The target is a bacterial phosphonoacetate hydrolase.

Target sequence: MTCGHEWAREEEAPAGRIVKDAHGNVLTDGDCVVLIKDLPLKGAQVLKGGTKTKPIRLVDGDHEISCKIDGMAVGLKACFVRKA

Starting minibinder: DNNMSLEELYELSEEYAKEYEEILNARSEYEYTISVAIEEDDDDPDYYVLSAAVFKRKKGEKESYIDAYYEVKFREGEAYDALESVINFFESLV

Nothing here is measured: every structure and outcome is a computed prediction.

The first mutant makes three swaps in the binder: E21->D, S64->E and Y65->W. Predicted annotation: affinity-neutral. Neither it nor the starting design can be placed reliably on the target, so there are no contacts to compare. The starting design remains the running best.

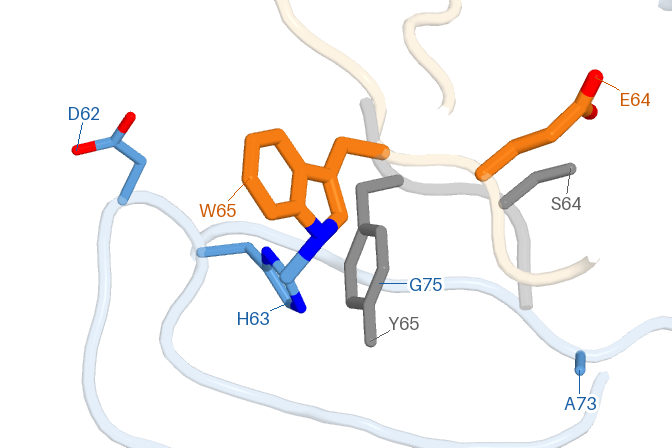
Y65->W and S64->E near target D62, H63, A73 and G75, with old side chains gray, new ones orange and target residues blue. Dashes in these pictures mark polar contacts in a single prediction; the discussion ignores those that don't recur across predictions.

Per the model, combining S35->V, S51->H, F55->M and Y65->H probably impairs recognition of the target. The swaps span three binder strands, but with the docking still uncertain, no contact explains the decline. All are dropped.

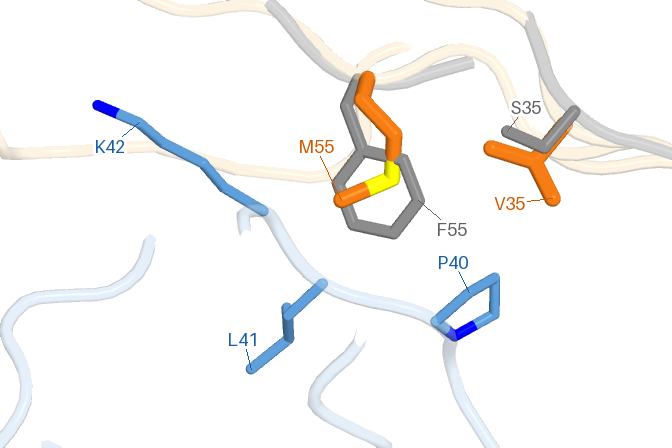
S35->V and F55->M near target P40, L41 and K42, with the old binder laid onto the new pose.

The I34->A mutant is predicted to bind more strongly than the running best. A34, on the binder's first strand, has no stable contact with the target. Removing a bulky side chain may help the binder settle into place, though that is only an inference. The swap is kept.

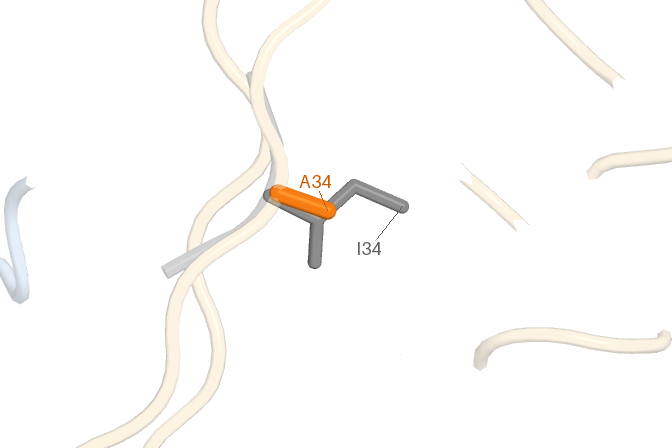
I34->A, with the old binder laid onto the new pose and no target residue near enough to draw.

Together, S64->L and Y70->K are predicted to make the binder bind better. Binder position 64 forms backbone hydrogen bonds with target A73 and G75 whether it holds serine or leucine, and position 70 has no lasting contact either way. The contacts leave the gain unexplained, and both swaps carry forward.

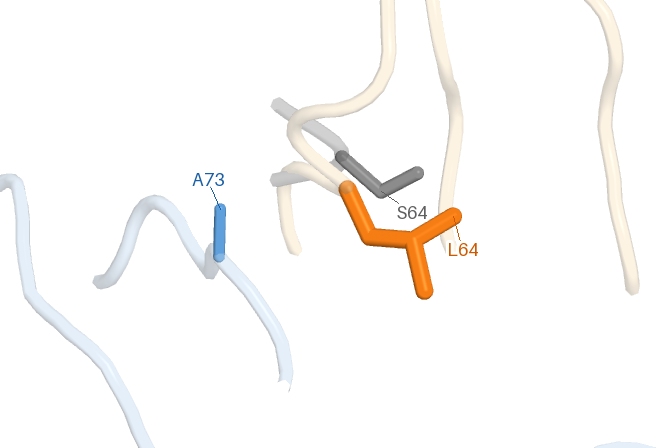
S64->L beside target A73.

So here's the deal with K56->Y: the mutant is expected to bind better. The lysine on the binder's second strand has no steady partner, whereas tyrosine rests against target H63, plausibly a favorable meeting of rings. Elsewhere, binder D42 gains a salt bridge to target K48, while binder E21 loses one to target K42. Y56 joins the running best.

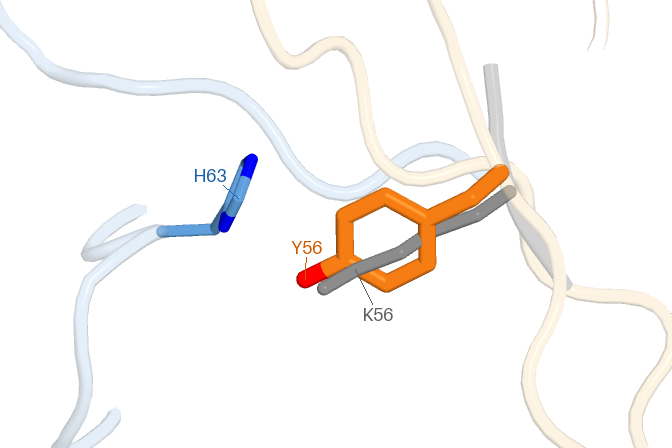
K56->Y beside target H63.

After I66->P, the binder shows a large predicted loss in affinity. On its third strand, I66 nestles among target L39, V74, L76 and F80, and its backbone hydrogen-bonds to target H63 and G75. With proline, the model no longer finds a dependable binding position. Proline lacks a backbone NH, which may cost more strand pairing than this version of the binder can spare. The swap is discarded.

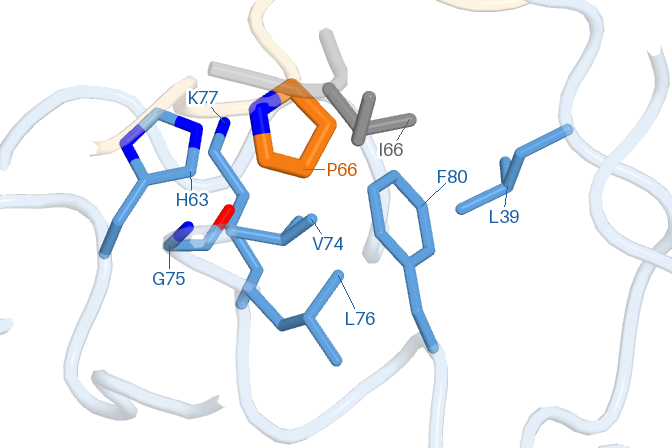
I66->P among target L39, H63, V74, G75, L76 and F80.

Predicted annotation for A37->H: affinity-reducing. Histidine presses against target P40 and V46, which alanine only grazes. However, binder E39 loses contact with target V46, binder S51 with target D38, and binder Y69 with the backbone of target I36. These losses may outweigh the closer fit, and the running best is unchanged.

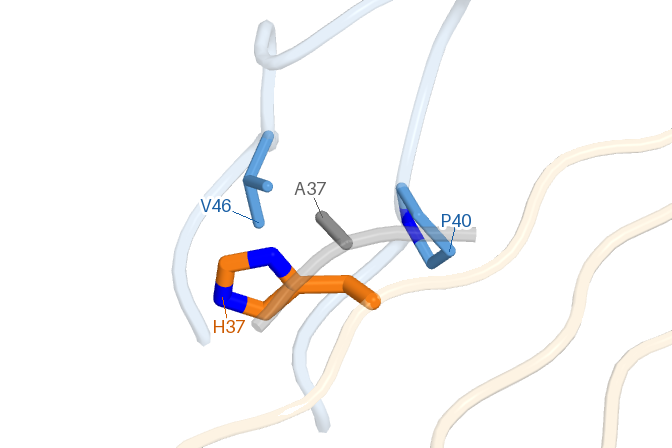
A37->H beside target P40 and V46.

Per the model, S51->T probably impairs recognition severely. Serine, on the binder's second strand, lies against target D38 and P40, while the threonine mutant cannot be docked with confidence. The contacts do not reveal why an extra methyl group costs so much. The swap is dropped.

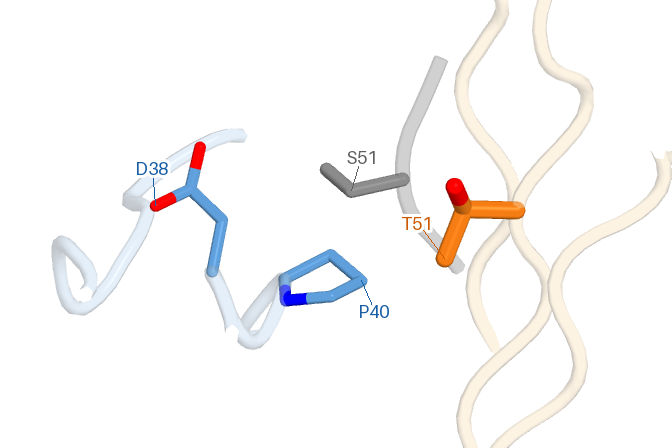
S51->T beside target D38 and P40.

The mutant with S35->G, A37->H and E63->K is expected to show stronger binding than the running best. Glycine gives up a hydrogen bond to the backbone of target L41, while histidine now reaches target D38 as well as P40 and V46. The new lysine, in a binder loop, still touches target S66, A73 and V74 but loses the bond to target G75.

Salt bridges also form from binder E21 to target K42 and from binder E71 to target K37. Glycine may give the strand room to seat a histidine that was unfavorable alone, but the credit cannot be divided. All three swaps are kept.

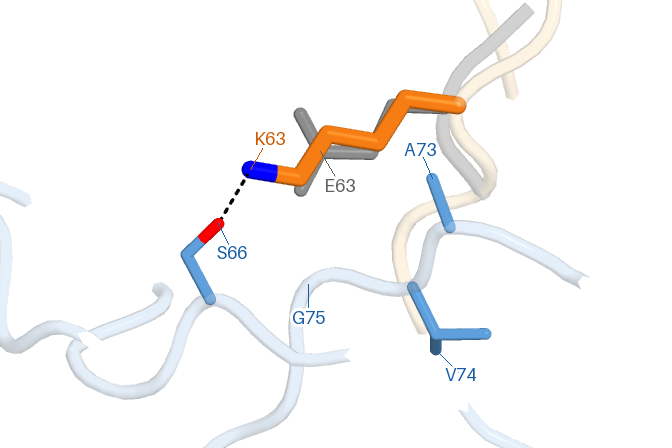
E63->K near target S66, A73, V74 and G75.

Pairing F55->Y with K62->G makes the binder bind worse in the model. Phenylalanine contacts target L39 and L41. Tyrosine keeps target L41 but trades L39 for P40, hydrogen-bonding to its backbone. Binder position 62 merely brushes target A73 before and after. A hydroxyl may suit this greasy patch poorly, or glycine may loosen the loop. Neither swap is retained.

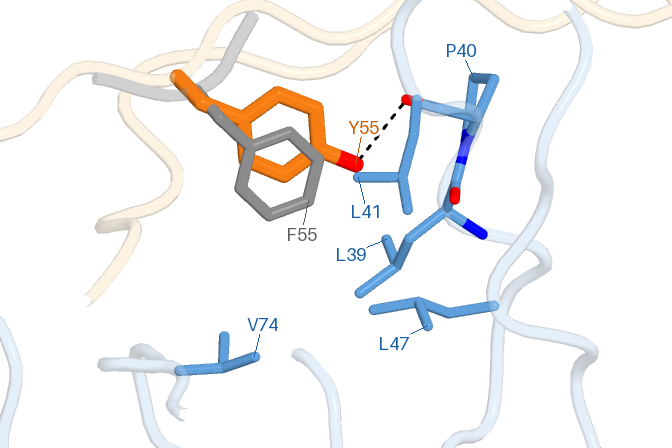
F55->Y among target L39, P40, L41, L47 and V74.

Here's the deal with T33->I, E39->R and F55->W: this mutant is predicted to bind better. Isoleucine leans on target K42, which threonine hardly reaches. Arginine gives up a salt bridge to target K48 but turns a like-charge encounter with target D38 into a new bridge. Tryptophan keeps target L39 and L41, extends to target L47, V74 and L76, and hydrogen-bonds to the backbone of target P40. Both charge matching and fuller hydrophobic coverage could contribute, and the trio enters the running best.

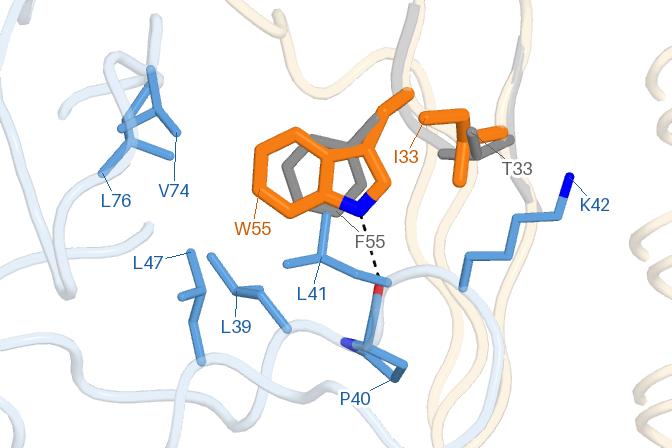
F55->W and T33->I with target L39, P40, L41, K42, L47, V74 and L76.

After Y10->L, A52->K and Y56->M, the binder is expected to lose affinity. Leucine on its first helix cannot make tyrosine's hydrogen bond to the backbone of target G43, and methionine lets go of target H63. Binder position 52 only skims target P40 with either residue. The missing tyrosines are plausible causes, and the set is discarded.

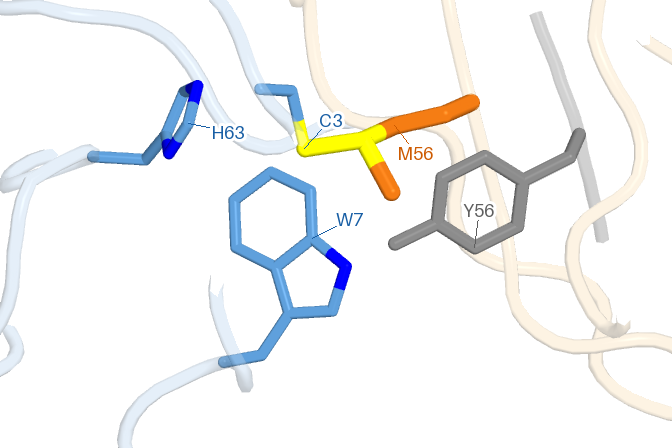
Y56->M with target C3, W7 and H63.

Computed annotation for H37->I with Y69->N: affinity-reducing. Isoleucine holds target P40 and V46 but loses D38, while asparagine holds target L39 and F80 but loses K37. Binder E71 also forfeits its salt bridge to target K37 and ends up near the like-charged target D38. A poorer fit to this charged pair may explain the result. Both swaps are dropped.

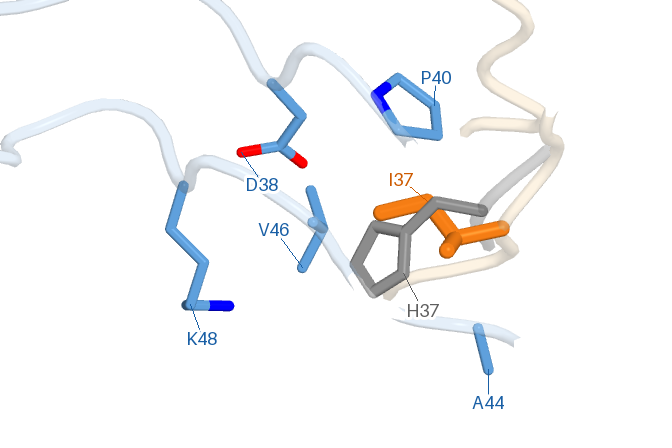
H37->I near target D38, P40 and V46.

Per the model, G35->I with Y65->Q probably impairs recognition sharply. Glutamine preserves tyrosine's contacts with target H63 and G75, and isoleucine adds packing against target P40, L41 and K42. Yet binder Y10, I33 and H37 lose their respective contacts with target G43, K42 and D38, suggesting that bulk at position 35 pushes its neighbors out of place. The running best stands.

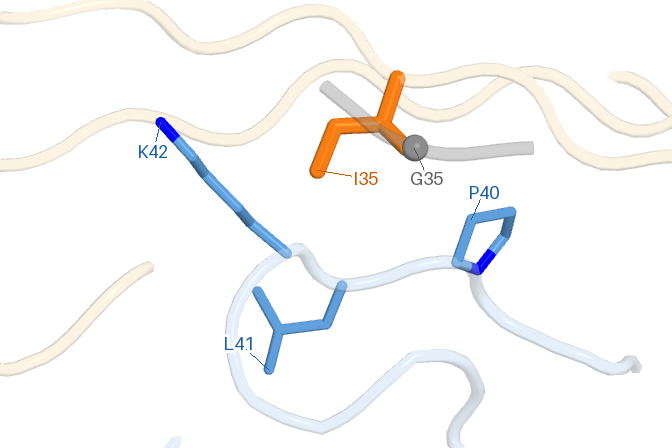
G35->I beside target P40, L41 and K42.

The K18->N mutant is predicted to bind on par with the running best. Asparagine on the binder's first helix hydrogen-bonds to target K42, where lysine has no steady contact. Meanwhile, binder K63 comes close to the positive target R57, which may offset the new bond. The swap is not adopted here.

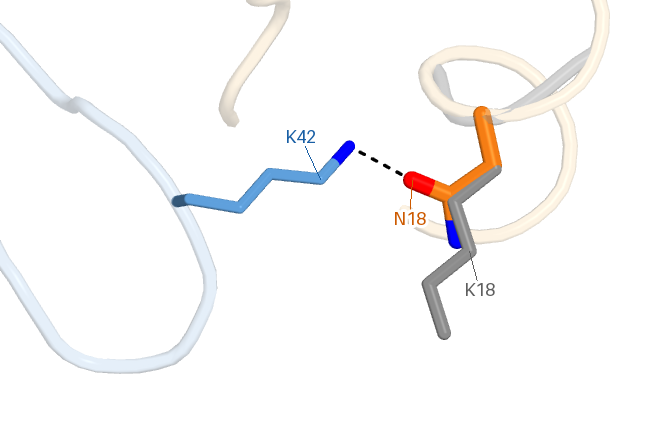
K18->N near target K42, with the old binder laid onto the new pose.

Combining K18->N, Y30->L, S51->I and I66->P is predicted to make the binder bind better. Asparagine again bonds to target K42, and binder position 30 remains without a stable contact. Isoleucine at 51 covers target D38 as well as P40. Proline loses the backbone bond to target G75 but retains the one to H63, along with packing against target L39, L76 and F80. Elsewhere, the backbone of binder A34 bonds to target K42, and binder W55 trades target V74 and L76 for packing on P40.

Alone, K18->N is neutral and I66->P is very unfavorable in an earlier design, so context evidently matters. Perhaps the interface is now anchored well enough to accept proline. All four swaps are kept.

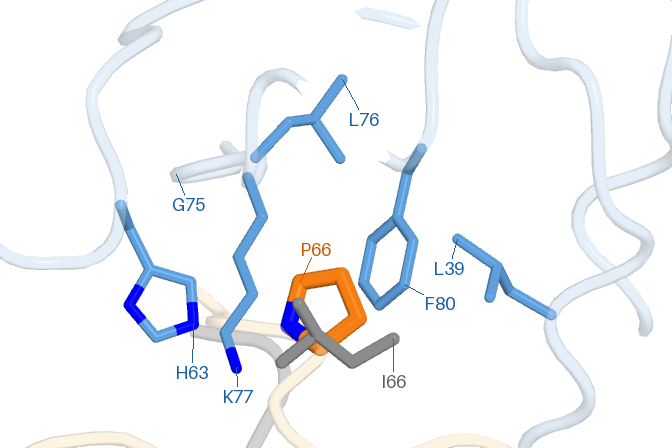
I66->P with target L39, H63, G75, L76, K77 and F80.

And the deal with Y10->L, A34->E, H37->I and Y65->L: this mutant is expected to bind far worse. Binder position 10 again loses its bond to target G43, and position 34 exchanges a backbone bond to target K42 for a salt bridge. Binder positions 37 and 65 keep their partners, while binder K63 stops packing against target S66. Lost hydrogen bonds and aromatic surface may add up, though the contacts only partly explain so large a drop. None of these swaps is kept.

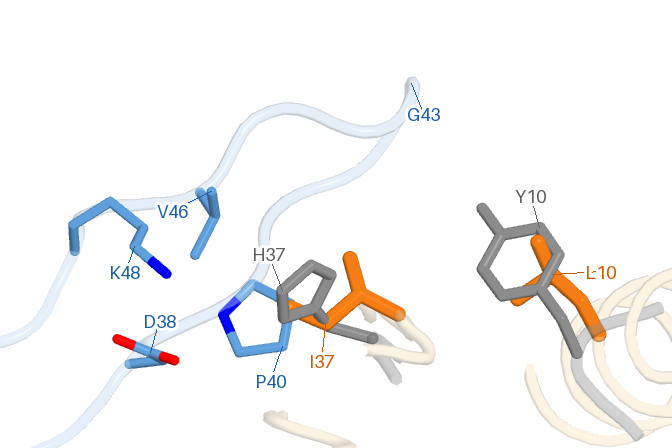
H37->I and Y10->L near target D38, P40, G43, V46 and K48.

The best design overall is the mutant that adds K18->N, Y30->L, S51->I and I66->P. It inherits T33->I, I34->A, S35->G, A37->H, E39->R, F55->W, K56->Y, E63->K, S64->L and Y70->K. Its interface is modelled with confidence, and it is predicted to bind far better than the start.

Final sequence: DNNMSLEELYELSEEYANEYEEILNARSELEYIAGVHIREDDDDPDYYVLIAAVWYRKKGEKKLYPDAYKEVKFREGEAYDALESVINFFESLV

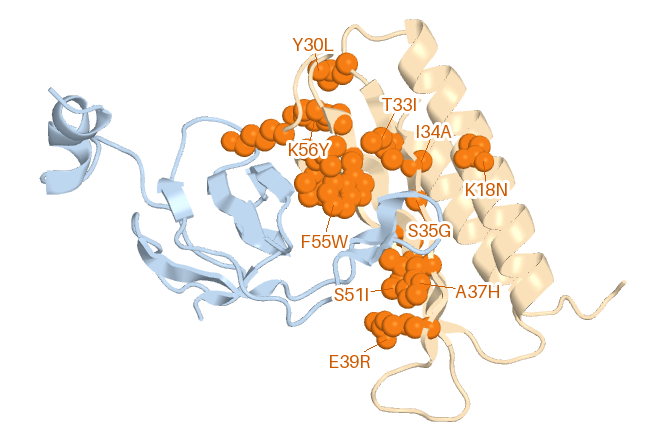
The final complex, with the target pale blue, the binder pale orange and side chains that differ from the start as orange spheres.

Against this target, the predictions favor a binder whose strands cover the hydrophobic surface around target L39, P40, L41, L47, L76 and F80. In the best design, that means a large aromatic at binder position 55, nonpolar side chains at 51 and 66, and tyrosine at 69. Binder tyrosines 56 and 65 lie against target H63, while the backbone at binder position 64 pairs with target A73 and G75.

Around that core, the predictions favor matched polar partners: binder R39 for target D38, binder N18 and E21 for target K42, binder D67 for target K77, and binder Y10 for the backbone of target G43. They also favor small residues at binder positions 34 and 35, alongside histidine at 37.

The swaps to be wary of add bulk at binder position 35, put threonine at 51 or tyrosine at 55, or remove the rings at 10, 37, 56 or 69, although most of this evidence comes from grouped swaps. Histidine at 37 and proline at 66 appear in improved designs only in company, so each needs to be judged together with its neighbors.